Nanobody design against the ribosome hibernation promoting factor Hpf of Oleiagrimonas sp.

Target sequence: MQLNVTGHHIEVTESLRDYINSKFERLERHFDKVTSVNVILNVEKHDQKAEATLNLKGNKIFAEAINGDMYASIDALIDKLDRQICKHKEKITDHHRSEGGLKKQEQIEDQI

Starting nanobody, numbered sequentially like the target: EVQLVESGGGLVQAGGSLRLSCVASGITISNRAMAWYRQPPGNERDWVATIKEEHPIYADSVKGRFTVSRDNAKNTLYLQMNSLEPEDTATYYCWDSEDKIWGQGTLVTVSS

All structures and binding effects described here were predicted by computation, and none was measured.

Step 1. With tyrosine in place of His55 and leucine in place of Ile57, both in CDR2, the nanobody drew level in the prediction with the starting design, which remained the baseline. The start had no reliable pose. Here Tyr55 lay against the target's Ser15, Tyr19 and Tyr71, and Leu57 against its Ile10, Leu16, Met70 and Tyr71, but these contacts brought no advantage.

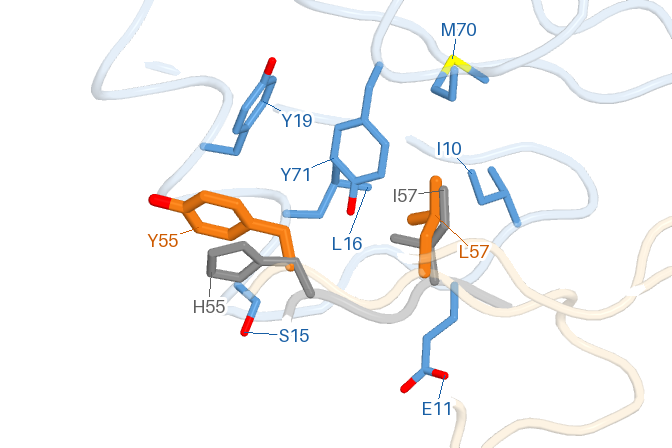
Tyr55 and Leu57 near the target's Leu16, Tyr19 and Tyr71, with old side chains gray, new ones orange and target residues blue. These views use one predicted model apiece and draw its polar contacts as dashes; the text follows the consensus of the predictions, so the two can differ.

Step 2. Lysine in place of Ala33 in CDR1, with methionine in place of Lys52 in CDR2, came out behind in the prediction. Neither version had a dependable pose, so contacts could not explain the loss.

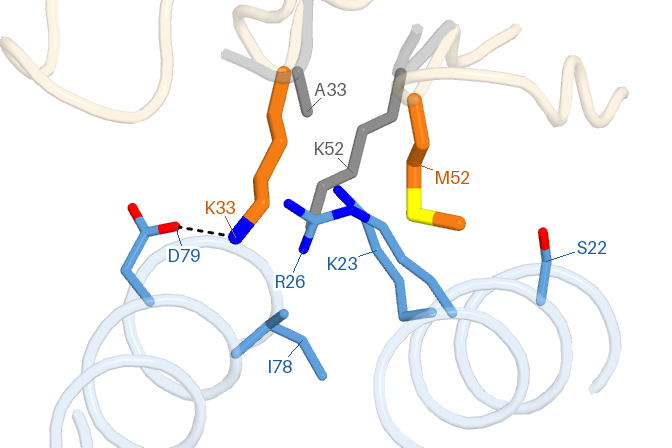
Lys33 and Met52 near the target's Lys23, Arg26 and Asp79, with the old binder superimposed on the new pose.

Step 3. Tryptophan in place of Tyr58 in CDR2 and leucine in place of Ser97 in CDR3 also came out behind. Both mutations added hydrophobic bulk, and the binder's placement stayed uncertain.

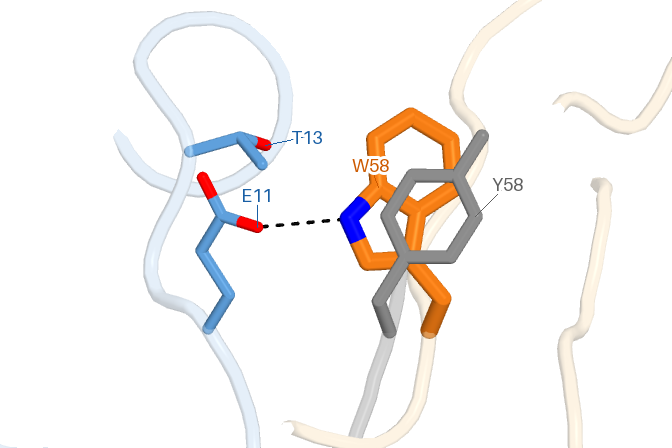
Tryptophan in place of Tyr58, near the target's Glu11 and Thr13.

Step 4. Glutamate in place of Pro56 fell behind the baseline. It exchanged a rigid CDR2 residue for a flexible, charged one, but no trustworthy pose emerged to show which property mattered.

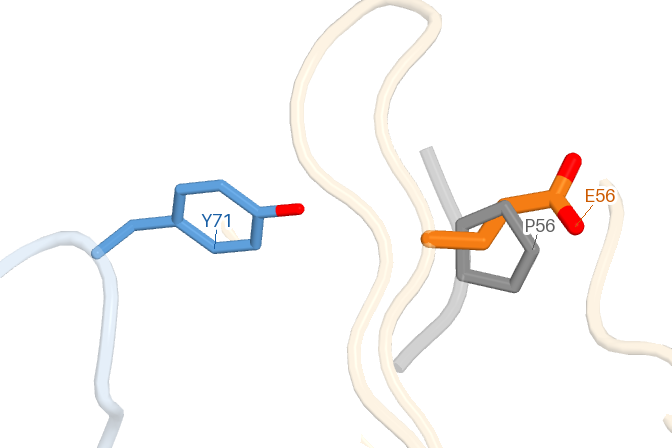
Glutamate in place of Pro56, with the target's Tyr71.

Step 5. Phenylalanine in place of Lys52, together with leucine in place of Ile57, trailed in the prediction. Unlike in step 1, Leu57 had no well-defined contacts, and the cause of the loss was unclear.

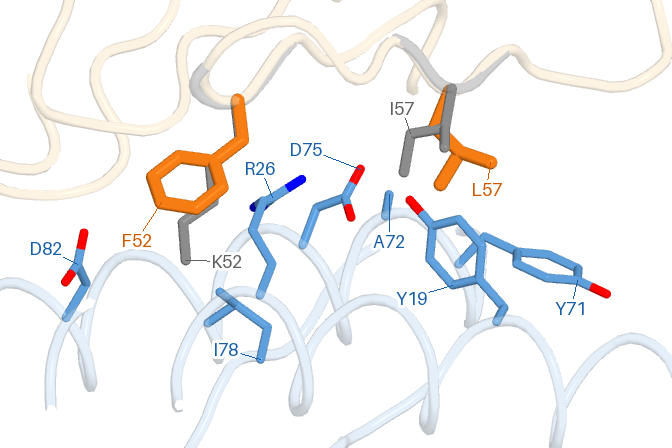
Phe52 and Leu57 with the target's Tyr19, Tyr71 and Asp75, the old binder overlaid on the new pose.

Step 6. Lysine in place of Tyr58 came out ahead in the prediction and became the baseline. The binder now had a defined pose, in which Lys58 rested against Glu11 in a target loop and the two backbones shared a hydrogen bond. Since any residue but proline could offer the same backbone groups, the benefit probably came from setting a flexible, positive side chain beside the acidic one.

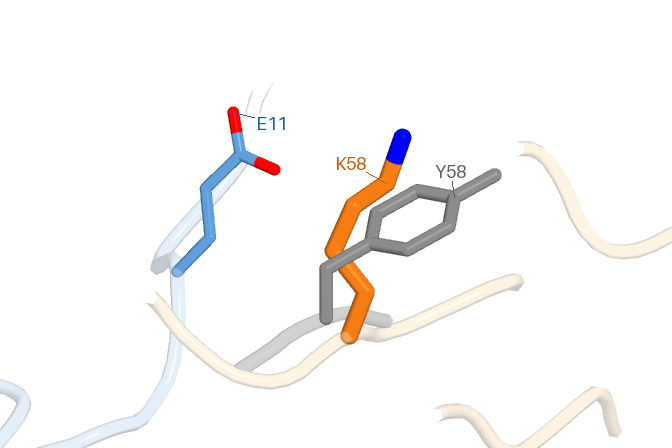
Lysine in place of Tyr58, beside the target's Glu11.

Step 7. Leucine in place of Ala33 and methionine in place of Ser97 left the design far behind. Ala33 had grazed the target's Asp69 and Tyr71, and Ser97 had sat against Asp69. With the larger side chains the pose became unreliable, suggesting too little room at one or both positions.

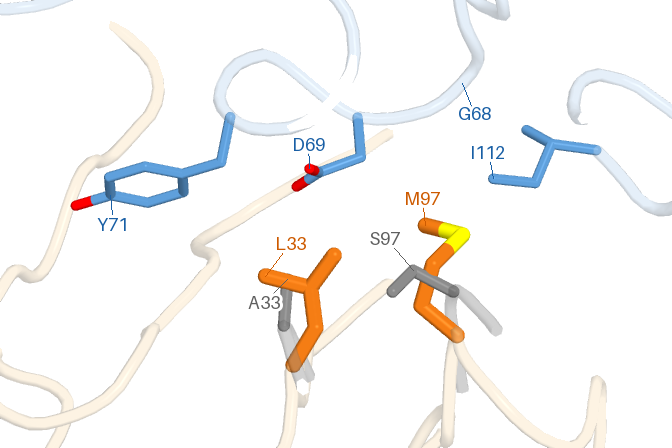
Leu33 and Met97 with the target's Gly68, Asp69 and Tyr71.

Step 8. Methionine in place of His55, with lysine in place of Glu98 in CDR3, came out far ahead, and both were carried forward. Met55 gave up histidine's hydrogen bonds to the target's Ser15 but still touched it, and kept the packing against Tyr19 and Tyr71 and the backbone hydrogen bond to Tyr71. The binder's Lys52 lost a hydrogen bond to Tyr19 and a salt bridge to Asp75, while residue 98 had no lasting contact before or after. A flexible nonpolar side chain may have suited the two tyrosines, or the charge reversal may have helped from a distance; the step could not separate them.

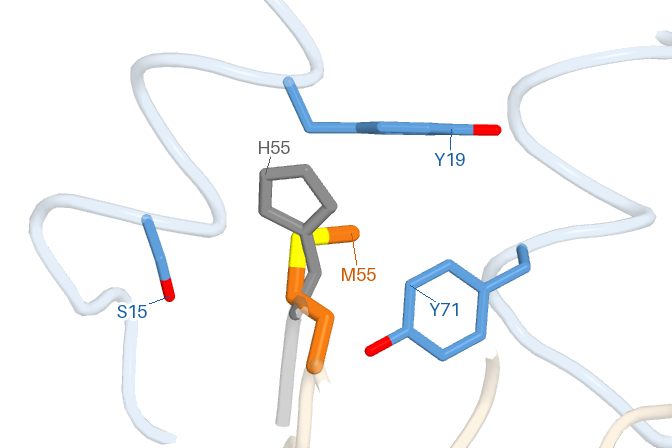
Methionine in place of His55, among the target's Ser15, Tyr19 and Tyr71.

Step 9. The prediction put tryptophan in place of Lys52, with tyrosine in place of Met55, far behind. Trp52 touched the target's Tyr71 as lysine had, and Tyr55 kept methionine's contacts except Ser15. So small a change did not explain the drop, though two large rings may have crowded the loop.

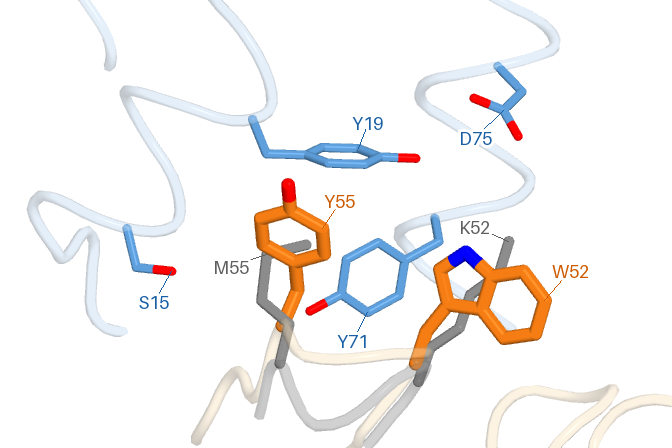
Trp52 and Tyr55 near the target's Tyr19, Tyr71 and Asp75.

Step 10. Asparagine in place of Lys52 and serine in place of Pro56 came out behind. Residue 52 still leaned on the target's Tyr71, residue 56 still only brushed it, and the binder's Glu54 gained contact with Tyr19. The cost may have lain instead in losing lysine's charge or proline's stiffness.

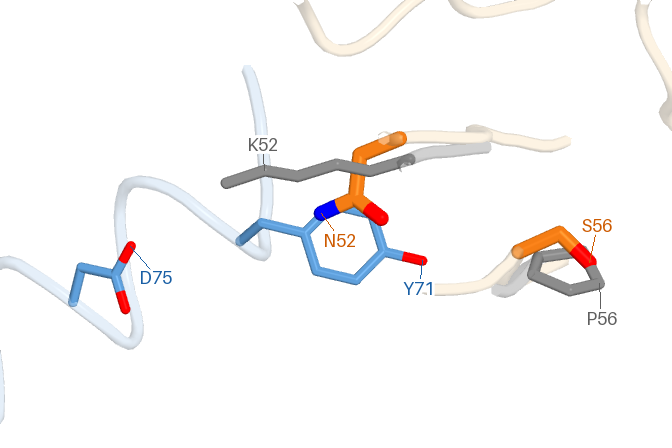
Asn52 and Ser56 with the target's Tyr71 and Asp75.

Step 11. Aspartate in place of Thr50 in CDR2, with threonine in place of Met55, finished far behind. Both original residues had packed against the target's Tyr71, and no dependable pose survived their replacement. A partly buried negative charge near the target's Asp69, or a shorter side chain at 55, could have been responsible.

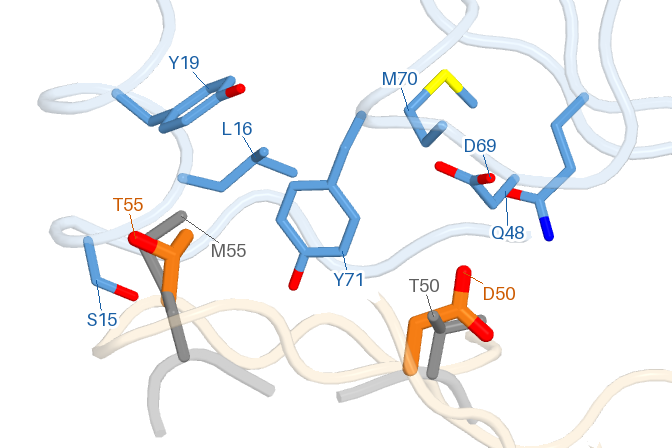
Asp50 and Thr55 with the target's Tyr19, Asp69 and Tyr71.

Step 12. Isoleucine in place of Met34 in CDR1 and serine in place of Ala59 in CDR2 came out ahead, giving a new baseline. Residue 34 made no steady contact in either form, and residue 59 still just skimmed the target's His9, Ile10 and Glu11. Elsewhere, the binder's Ala33 settled against Tyr71, and Thr50 and Lys52 gained backbone hydrogen bonds to it. Lys58 lost its packing on Glu11, and the binder's Asp60 its backbone-to-backbone bond with His9. The gain seemed indirect, perhaps from the loops reseating around Tyr71.

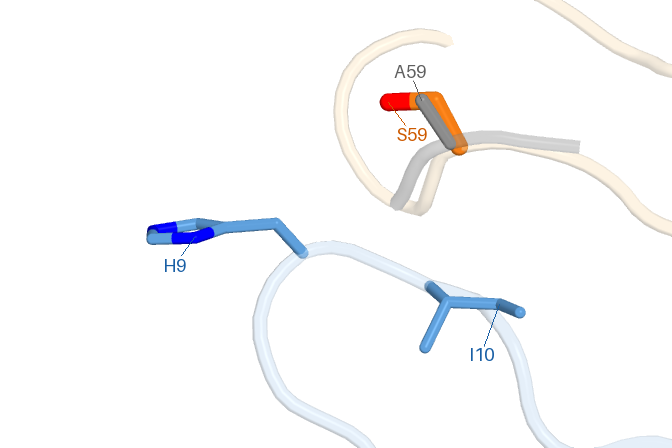
Serine in place of Ala59, near the target's His9 and Ile10.

Step 13. Phenylalanine in place of Ile57 came out far behind in the prediction. The ring kept isoleucine's contacts with the target's Ile10, Leu16, Met70 and Tyr71 and also reached Tyr19 and Ile74. However, the binder's Thr50 lost its backbone hydrogen bond to Tyr71, and Met55 lost touch with Leu16. The ring probably overfilled this hydrophobic pocket and displaced its neighbors.

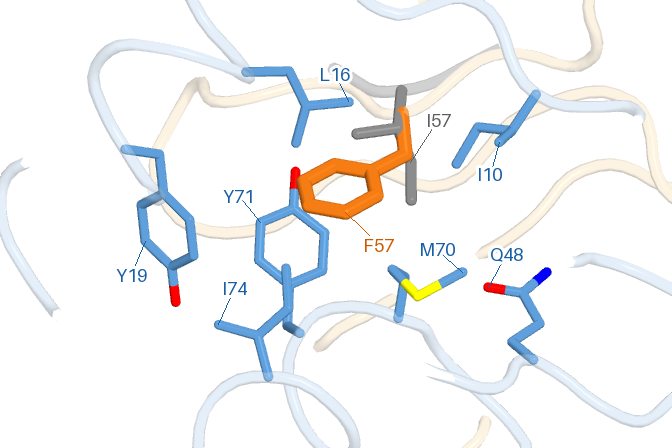
Phenylalanine in place of Ile57, among the target's Ile10, Leu16, Met70 and Tyr71.

Step 14. Histidine in place of Met55 and arginine in place of Ser59 also landed far behind. His55 regained its hydrogen bonds to the target's Ser15 but lacked methionine's contact with Leu16, and Arg59 added only glancing contacts with Val43 and Lys45. The Lys52 salt bridge to Asp75 and the Lys58 packing on Glu11 returned, while Ala33 left Asp69 and Tyr71, and Thr50 lost its bond to Tyr71. As in step 8, the version with more of these polar contacts at 52 and 55 fared worse.

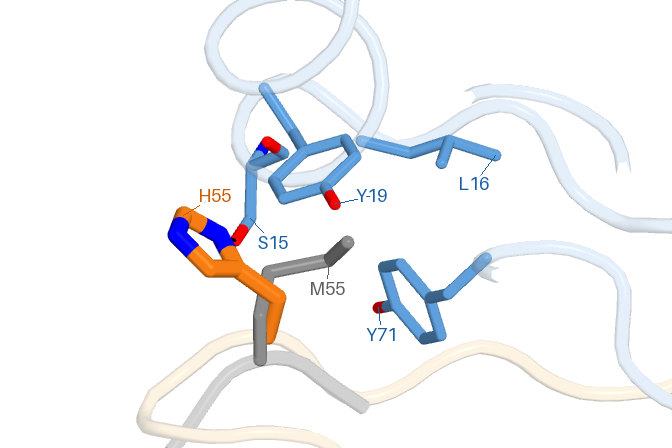
Histidine in place of Met55, with the target's Ser15, Leu16, Tyr19 and Tyr71.

Step 15. Valine in place of Ile57, with leucine in place of Ser97, fell far behind. The shorter Val57 no longer reached the target's Met70, and Leu97 touched Asp69 without the hydrogen bond serine had made. Ala33 again lost Asp69 and Tyr71, and Thr50 its bond to Tyr71. An underfilled pocket and a nonpolar group beside a carboxylate were both plausible causes.

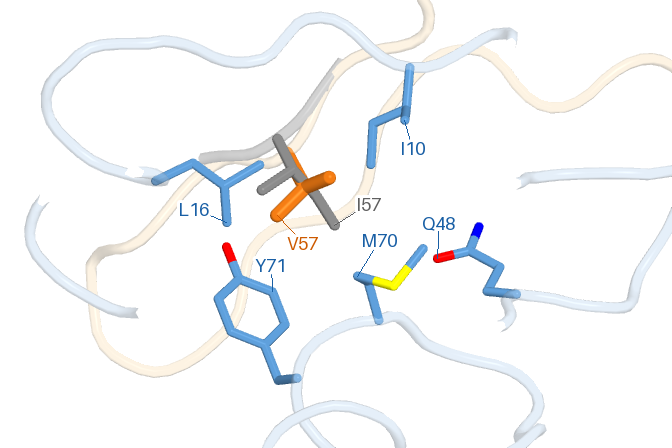
Valine in place of Ile57, with the target's Ile10, Leu16, Met70 and Tyr71.

Step 16. Phenylalanine in place of Ile57 and alanine in place of Lys58 came out far behind. In the baseline, Lys58 had both a backbone hydrogen bond and a salt bridge with the target's Glu11. Phe57 alone had been costly but had kept a defined pose; with Ala58 that too was lost, suggesting that the lysine helped anchor the binder.

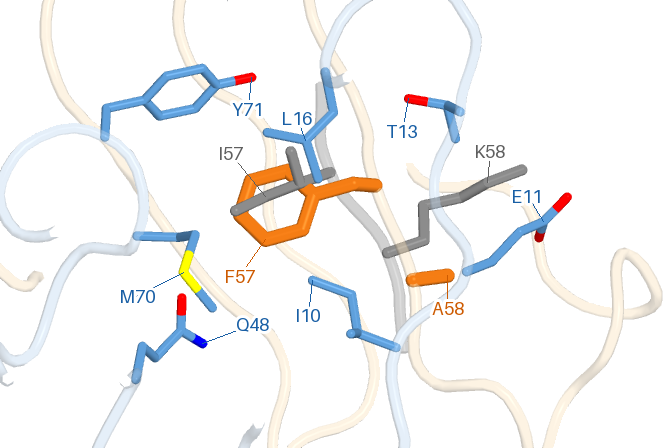
Phe57 and Ala58 with the target's Ile10, Glu11, Leu16 and Tyr71.

Step 17. Isoleucine in place of Met55 ended about level in the prediction and was not adopted. It lost contact with the target's Leu16 but kept the packing against Tyr19 and Tyr71 and the backbone bond to Tyr71. Covering the tyrosines apparently mattered more than reaching Leu16.

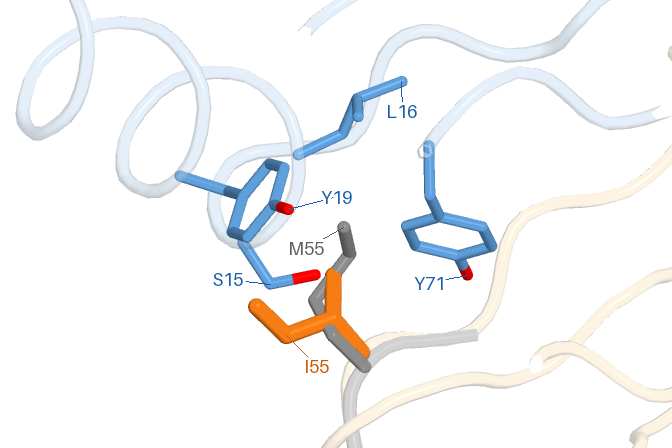
Isoleucine in place of Met55, near the target's Leu16, Tyr19 and Tyr71.

Step 18. Aspartate in place of Ser59 and threonine in place of Ser97 came out far behind. Asp59 no longer brushed the target's Ile10 and put a negative charge near Glu11. Thr97 touched Asp69 but, despite its hydroxyl, lost the hydrogen bond. The binder's Ala33 also parted from Tyr71, and its Trp47 from Gln48. Either mutation could have caused the decline.

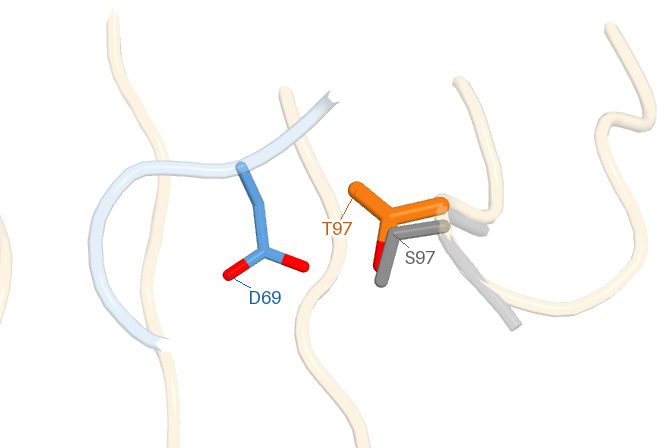
Threonine in place of Ser97, beside the target's Asp69.

The best design was that of step 12, carrying Ile34, Met55, Lys58, Ser59 and Lys98. It came out far ahead of the start in the prediction, with a confidently modelled interface.

Final sequence: EVQLVESGGGLVQAGGSLRLSCVASGITISNRAIAWYRQPPGNERDWVATIKEEMPIKSDSVKGRFTVSRDNAKNTLYLQMNSLEPEDTATYYCWDSKDKIWGQGTLVTVSS

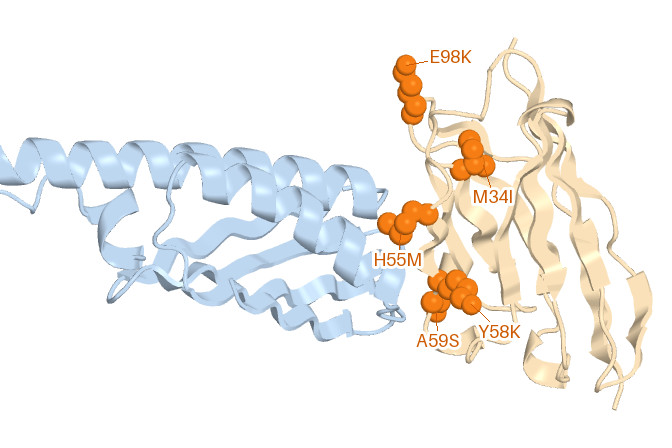
The final complex, with the target pale blue, the binder pale orange and the side chains that differ from the start as orange spheres.

The predictions favored a binder whose CDR2 closed around the target's Tyr71, with backbone hydrogen bonds from positions 50, 52 and 55 and a small Ala33 alongside. They favored isoleucine at 57 for the pocket of Ile10, Leu16, Met70 and Tyr71, methionine or isoleucine at 55 against Tyr19, lysine at 58 for Glu11, and serine at 97 for Asp69. The remaining contacts went untested: the binder's Trp47 on the target's Ile10, Val43 and Gln48, Tyr37 and Trp102 on His46, Glu44 with Lys45, Asp60 with His9, and Trp95 on Gly68.

The clearest thing to avoid was phenylalanine at 57, despite its extra contacts. Replacing Lys52, Pro56 or Ser97, enlarging Ala33, or putting a charge at 50 or 59 also went with poorer predictions, although of these only Pro56 was ever changed alone.